The starting design is a 73-residue minibinder that lays two helices against a bacterial mRNA interferase.

Target: MIRGNIYQANLDPTQDSEQAGRRPVVIVSRDGINRSSPVVVVVPITKFTRNKKIYPSHHLVKANDDNGLTQDSIVKCEQIRAISKSRLSRKWGSLSKEDLAHVDAALKIVLSLK

Starting design: GRRPLTPEEREQVENAKEILAIQERINSARLALAGGSPAARRAYRRAMREMFALLREHLGPELYAVFEEEVNS

The predicted pose of the binder on its target:
């Protein structure tokens, strides 16, 4: 389990406006945490529809064989969550370095990092 | 006093501290986005309680005591 990998996750139950249900998530915690912790930090991925507005906290990812997404999707960084590893199941694939760099930029905005 | 931790045990305690800090940062960002509403404050407390429970179960009583002492100091 490494940073940038995409897993199927069960995000129920949720808090307030959090994204819910079974869906892909991207791992954004560092590999040391991913290796030795019962918890990982993830960002949910939702399918893109052209009626959706895209915000600075979002990154649009084009579906491809490497990431395993079935259609173009939005990485919703404002929905970042720390979850138990037990909520993860099958691996979908991995984000490219370029896509992960854009996710990092969006995360800096969401978390007020420099 | 307490026995010295092994390097592996020290790493587990340090990782737990990092996870807690990440959870607090996530909760603070979400609370700010919700304007500090009562529902968001309840969600914050629930998330912290669940995080401490997961870390306590993972670390076991001896390492959790070290972790708890160090985060409260």
């Amino acid at each position: 389990m490494i940073r940038g990998n995409i897993y199927q996750a069960n995000l129920d139950p949720t808090q307030d406006s959090e994204q819910a249900g079974r869906r892909p998530v991207v791992i954004v915690s560092r590999d040391g945490i991913n290796r030795s912790s019962p918890v990982v930090v993830v960002v949910p991925i939702t399918k893109f529809t052209r009626n959706k507005k895209i915000y600075p906290s979002h990154h649009l990812v084009k579906a491809n064989d490497d990431n395993g997404l079935t259609q173009d999707s939005i990485v919703k960084c404002e929905q970042i969550r720390a979850i138990s590893k037990s909520r993860l199941s099958r691996k979908w694939g991995s984000l490219s370095k370029e896509d992960l760099a854009h996710v990092d930029a969006a995360l800096k905005i969401v978390l007020s990092l420099k | 006093g307490r026995r010295p931790l092994t390097p592996e045990e020290r790493e587990q305690v340090e990782n737990a501290k990092e996870i807690l800090a990440i959870q607090e940062r996530i909760n603070s960002a979400r609370l700010a986005l919700a304007g500090g509403s009562p529902a968001a404050r309840r969600a914050y407390r629930r998330a912290m309680r669940e995080m401490f429970a997961l870390l306590r179960e993972h670390l076991g009583p001896e390492l959790y005591a070290v972790f708890e002492e160090e985060v409260n100091s």

On helix 1, binder E11 and E18 form salt bridges with target R35 and R30 respectively, and binder N15 hydrogen-bonds to target R30 and S36. Binder I19, I22 and I26 cover target I33, V39, V41, I80 and R81. Binder R25 rests on target L111 and L113, while binder R30 pairs with target E18. On helix 2, binder A43 meets target Q15, and binder M51, L54 and H58 lie over target V39 and P38.

All structures and effects on binding here are computed, not measured, and reflect a prediction of how well the two chains fit. Each mutant is made from the best design so far, called the working design, and compared with it.

What happens when A29V, L55H and H58F are made together?

Result: Predicted affinity rises sharply, and this mutant becomes the working design. Binder L55 had no stable contact, whereas H55 lies against target P38 and V39. Binder F58 stays on target P38, and binder V29 only grazes target V110. Elsewhere, binder R25 trades contact with target L113 for a hydrogen bond to the target L111 backbone. Better coverage around target P38 may help, but the three changes share the credit.

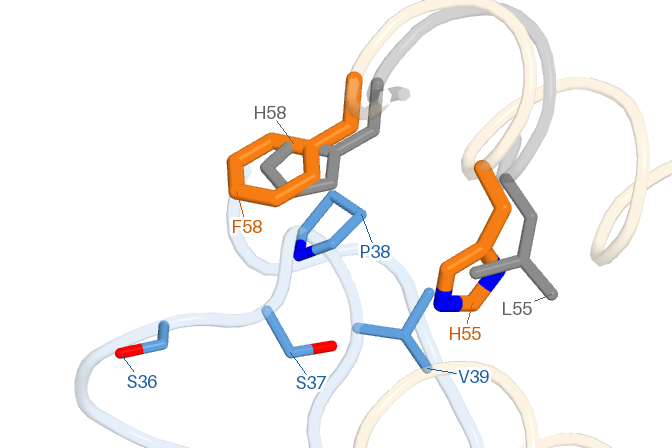
H58F and L55H beside target S36, S37, P38 and V39, with old side chains gray, new ones orange and target residues blue. These views use one predicted model apiece and draw its polar contacts as dashes; the text counts only contacts that most of the models share.

What does N15A do on helix 1?

Result: The modelled interface improves, and the change is kept. Asparagine hydrogen-bonded to target R30 and the G32 backbone; alanine simply sits against target I33 and S36. Binder H55 gains a hydrogen bond to target S37, which binder F58 now touches too. The smaller side chain may let the binder settle closer.

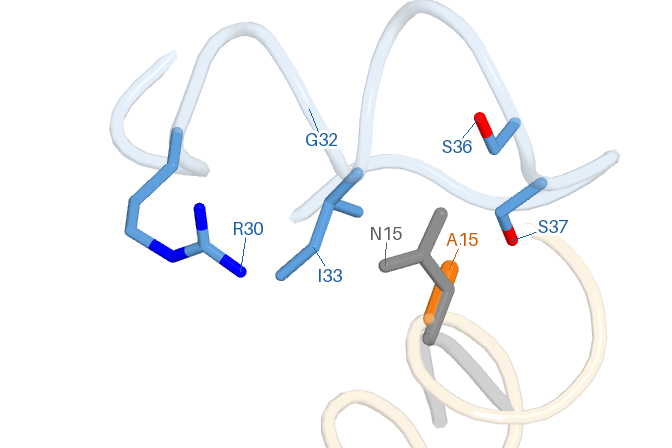
N15A beside target R30, G32, I33, S36 and S37.

How does the charge reversal E14R fare?

Result: Predicted affinity rises, so E14R joins the working design. The glutamate had no lasting partner, and the arginine only brushes target R30, itself positive. These contacts do not explain the gain.

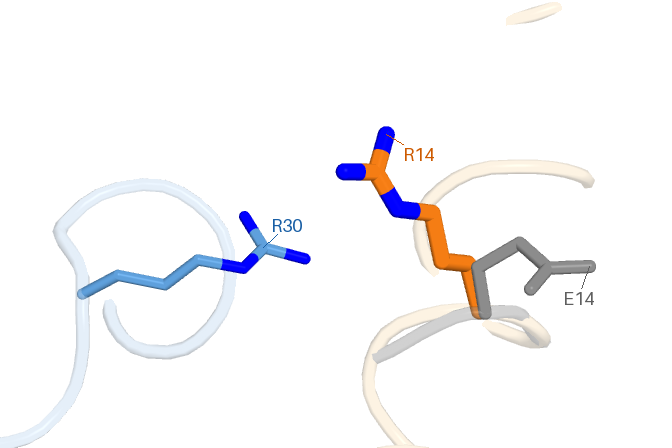
E14R near target R30.

What follows from combining Q12I, R14K and L54F?

Result: The modelled interface deteriorates badly, and the changes are dropped. Binder position 12 still only grazes target S36, K14 puts positive charge close to target R30, and F54 meets target V39 and S84 as leucine did. Binder H55 loses its hold on target S37 and P38. Repulsion or crowding could contribute, but this mutant cannot separate them.

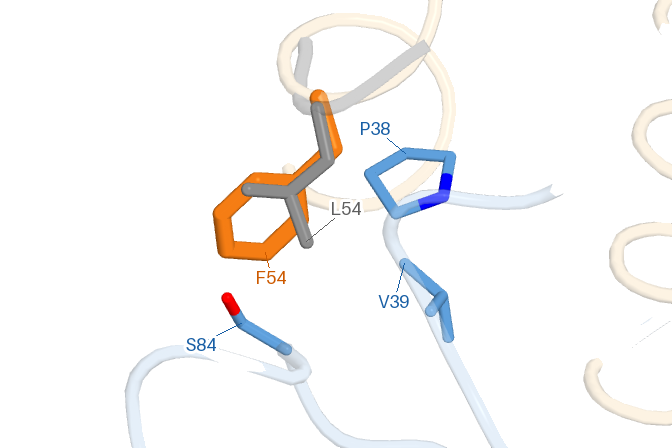
L54F beside target P38, V39 and S84.

What does an aromatic ring do in M51F?

Result: Predicted affinity falls, and methionine stays. It lay against target V39 and A82, where phenylalanine finds no stable contact. Binder A15 and I22 also lose target I33 and V41 respectively, suggesting that the rigid ring disturbs a fit that a flexible chain allows.

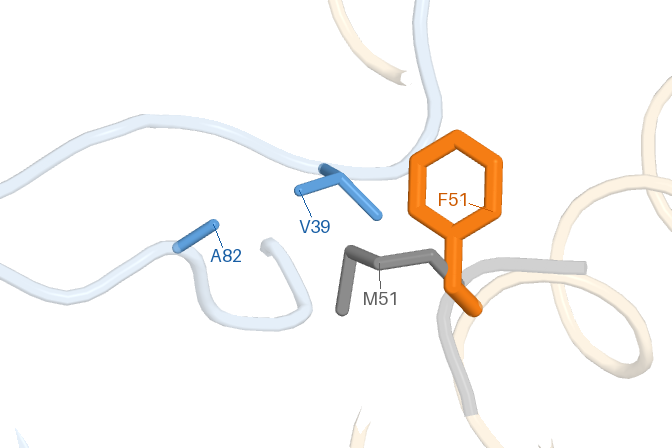
M51F beside target V39 and A82.

How does the larger ring of H55W compare?

Result: There is a large fall in predicted affinity, so histidine remains. Tryptophan touches target S37 and P38 but gives up the hydrogen bond to S37 and the contact with V39. This loop seems to suit a compact ring with a well-placed polar atom.

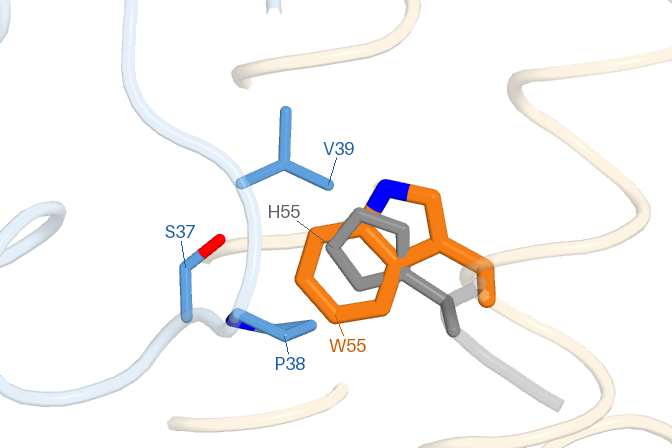
H55W beside target S37, P38 and V39.

What comes of adding a charge with A43E?

Result: The modelled interface deteriorates severely, and the change is discarded. Alanine lightly touched target Q15 and D16. A glutamate might crowd this loop or be repelled by target D16, but the mutant cannot be placed reliably on the target, so this is conjecture.

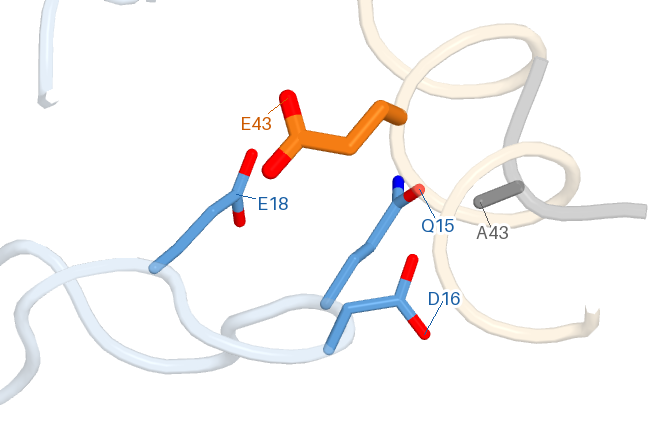
A43E laid onto the earlier design's pose, near target Q15, D16 and E18.

What is the effect of Q23R?

Result: Predicted affinity falls steeply, and glutamine is retained. Where glutamine skimmed target A82, arginine hydrogen-bonds to its backbone. Binder E11 also gains a salt bridge with target R30, while binder R46 leaves target Q15. The contacts offer no clear reason for so large a loss.

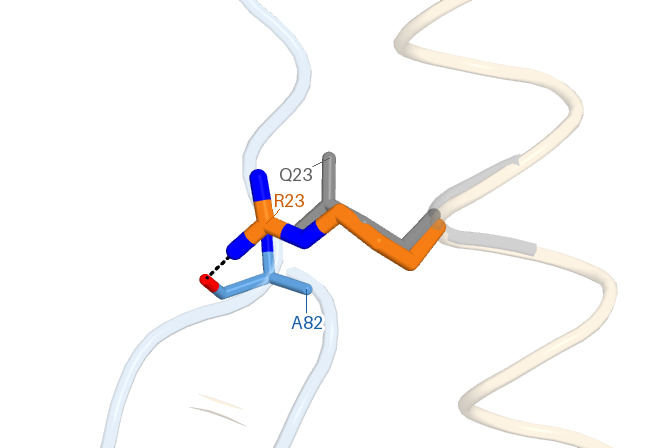
Q23R beside target A82.

And E11F, early in helix 1?

Result: The modelled interface deteriorates greatly, leaving the working design unchanged. Glutamate lightly touched target R30 and S36, while phenylalanine grazes only S36. Binder A15 loses target I33, and binder R46 loses target Q15. Negative charge near the target's arginine may matter even without close contact.

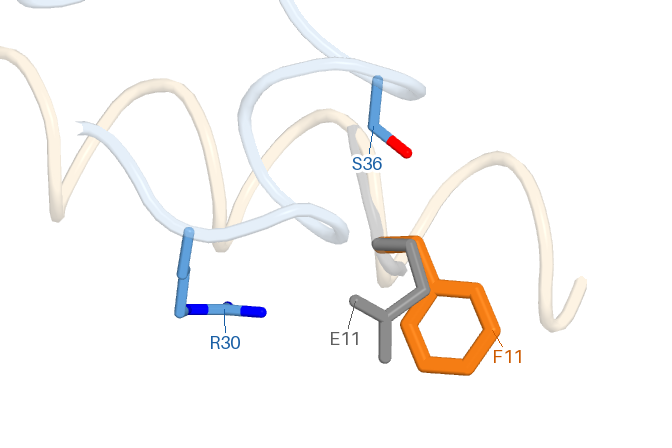
E11F near target R30 and S36.

What do E11D, Q23R and V29E do together?

Result: Predicted affinity falls a long way, and none is kept. The shorter binder D11 no longer reaches target R30, and binder R23 again bonds to the target A82 backbone. Binder E29 keeps valine's contact with target L111 and adds a hydrogen bond to S112. Since Q23R alone causes a large fall, the other changes cannot be judged here.

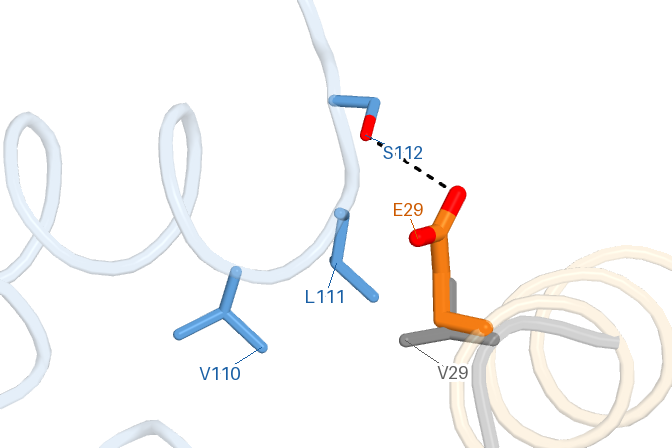
V29E beside target V110, L111 and S112.

What difference does I19V make?

Result: Predicted affinity holds about level, and the working design keeps isoleucine. Valine covers the same target residues, I33 and V39, although binder A15 slips off I33. The position appears to tolerate a slightly smaller branched side chain.

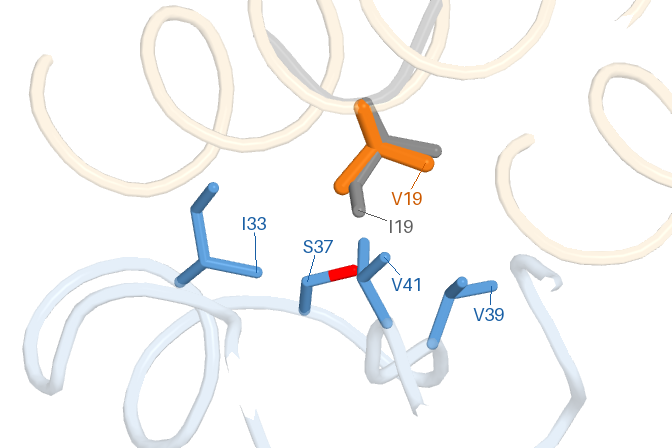
I19V among target I33, S37, V39 and V41.

What about the same substitution further along, I26V?

Result: Here the modelled interface deteriorates sharply, so isoleucine stays. Both side chains rest on target I80, and the contacts do not account for the difference. Isoleucine's extra carbon may fill space that valine leaves open.

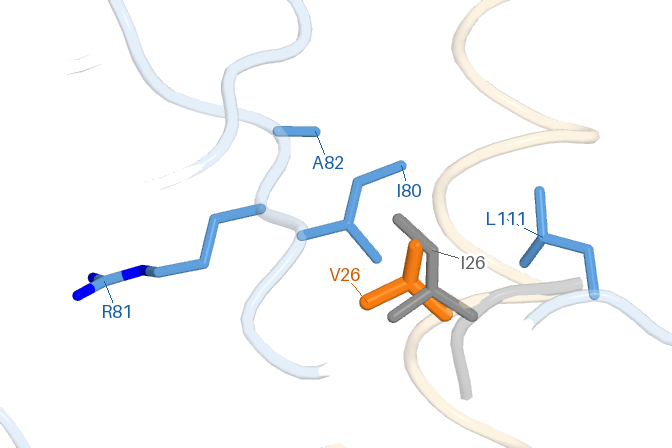
I26V among target I80, R81, A82 and L111.

How do A15N, H55Y and F58G fare as a set?

Result: Predicted affinity falls heavily, and the set is rejected. Binder N15 hydrogen-bonds to target R30 and S36, and binder Y55 preserves histidine's contacts, including the bond to target S37. Binder G58 hardly reaches target P38, where phenylalanine covered S36 through P38. Losing that ring and undoing N15A are both plausible causes; tyrosine's own effect is unknown.

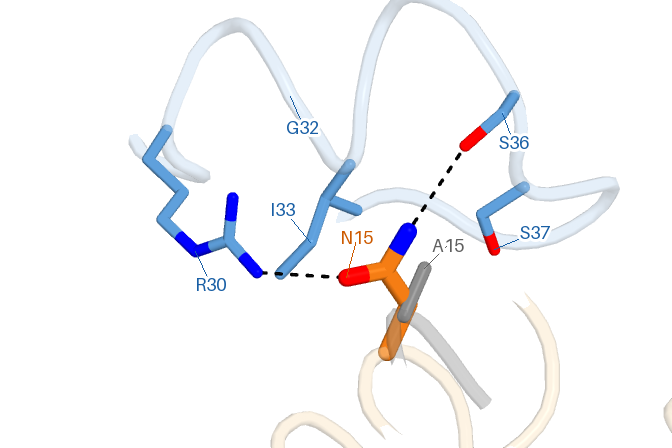
A15N beside target R30, G32, I33, S36 and S37.

What happens when V29A restores the starting residue?

Result: The modelled interface deteriorates, and valine is kept. In the working design it leans on target L111, whereas alanine makes no lasting contact. This suggests that hydrophobic reach at this end of helix 1 is useful.

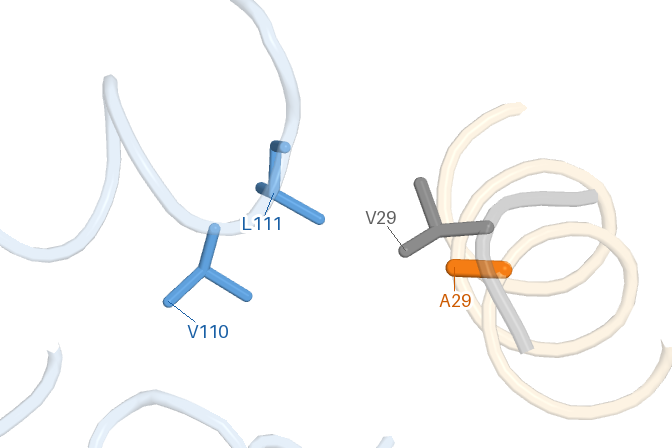
V29A beside target V110 and L111.

How does a nonpolar ring behave in H55F?

Result: A steep fall in predicted affinity leaves histidine in place. Phenylalanine still covers target P38 and V39 but cannot hydrogen-bond to S37. Together with H55W, this points to that bond as an important part of histidine's contribution.

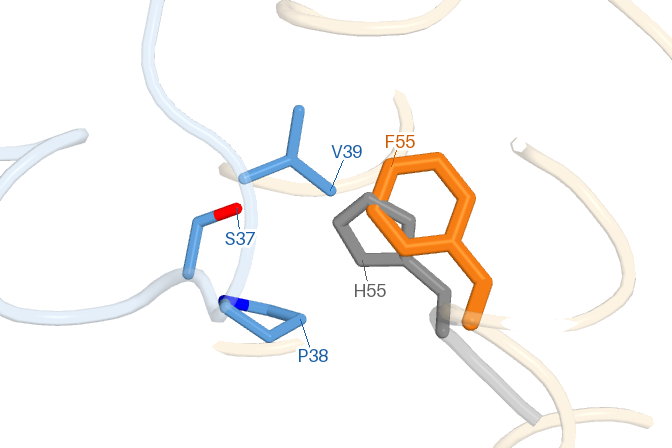
H55F beside target S37, P38 and V39.

What does L54A do on helix 2?

Result: Predicted affinity falls, and leucine remains. It sat against target V39 and S84, while alanine only skims P38 and V39. Binder R30 gains contact with target E18, but binder A15 loses target I33. Alanine is probably too short to cover this surface.

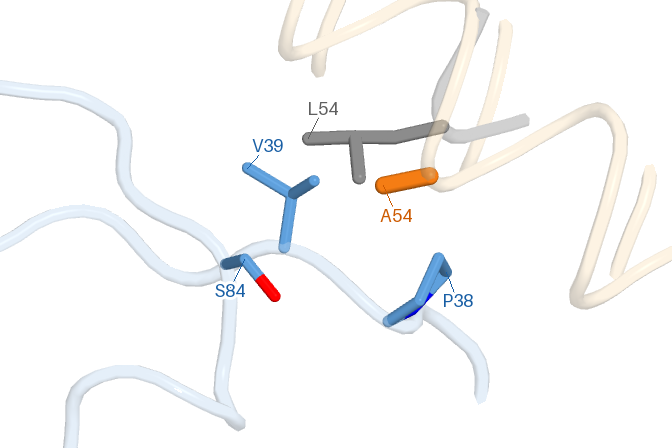
L54A beside target P38, V39 and S84.

And F58A, one turn further on?

Result: The modelled interface deteriorates greatly, so the ring stays. Alanine keeps contact with target P38 but not with S36 or S37. Phenylalanine's broad face appears to matter because it spans this whole stretch.

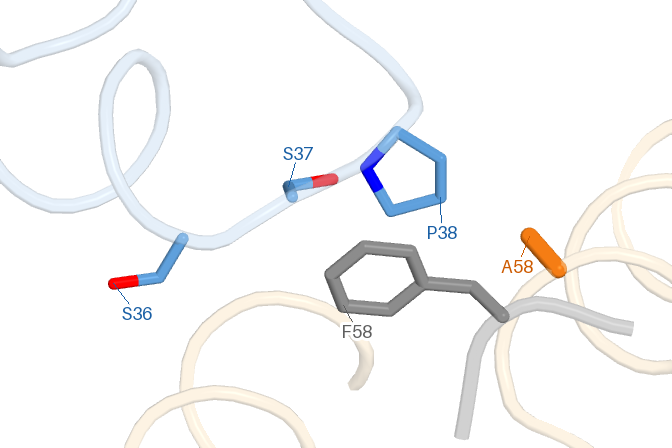
F58A beside target S36, S37 and P38.

What comes of the hydrophobic change Q23L?

Result: Predicted affinity falls, and the change is set aside. Leucine, like glutamine, scarcely meets target A82, so the contacts leave the preference unexplained.

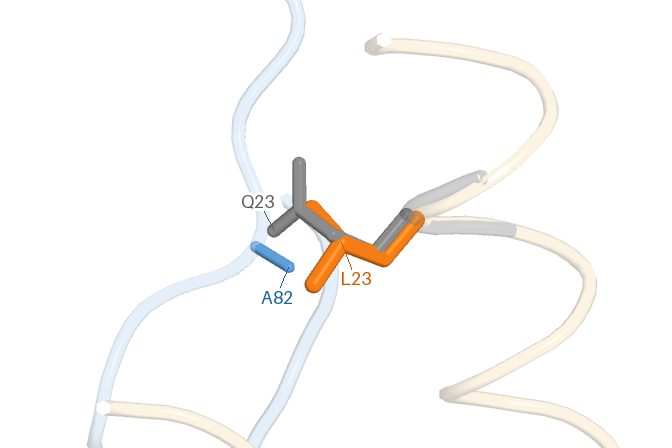
Q23L beside target A82.

How does a longer, unbranched chain fare in I19M?

Result: The modelled interface deteriorates, and isoleucine is retained. Methionine keeps target I33 and V39 and also reaches V40 and V41. Binder A15 loses target I33, but that happens without penalty in I19V, so methionine's shape or flexibility is the likelier cause.

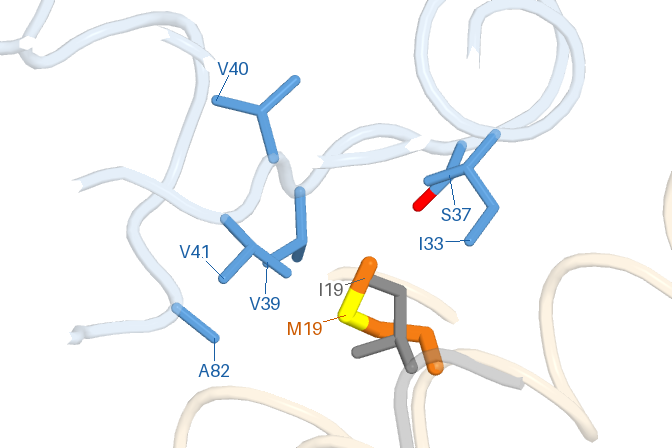
I19M among target I33, S37, V39, V40, V41 and A82.

The best design overall carries E14R, N15A, A29V, L55H and H58F. Its interface is modelled with confidence, and its predicted affinity is far above that of the starting design.

Final design: GRRPLTPEEREQVRAAKEILAIQERINSVRLALAGGSPAARRAYRRAMREMFALHREFLGPELYAVFEEEVNS

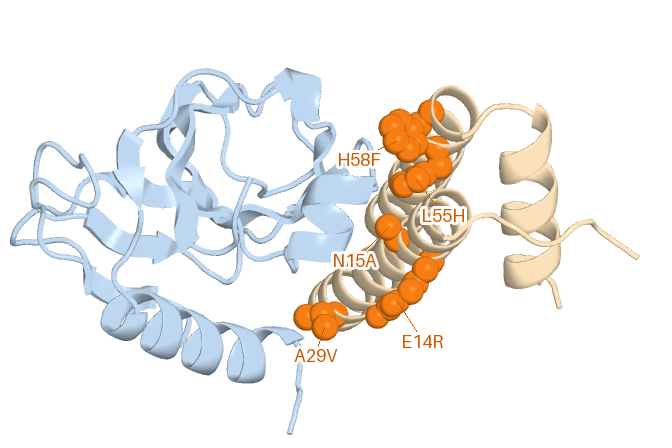
The final complex, with the target pale blue, the binder pale orange and side chains that differ from the start as orange spheres.

The predictions favor a hydrophobic core over target I33, V39, V41 and I80. On the binder, that means isoleucine or valine at 19, isoleucine at 26, flexible methionine at 51 and leucine at 54, with valine at 29 reaching target L111. The target stretch from S36 to V39 is best served by a small alanine at binder position 15, a hydrogen-bonding histidine at 55 and a broad phenylalanine at 58. Binder E11, R14 and Q23 are also preferred, for reasons their light contacts do not settle.

Other contacts in the final model are untested. Binder I22 lies on target V41, binder R25 bonds to the target L111 backbone, and binder E18, R30 and E50 form salt bridges with target R30, E18 and R87 respectively.

The predictions argue against trimming binder positions 26, 29, 54 or 58, placing phenylalanine at 11 or 51, putting glutamate at 43, or using a ring at 55 that loses the bond to target S37. Added contacts alone, as in Q23R and I19M, are no guarantee of higher predicted affinity.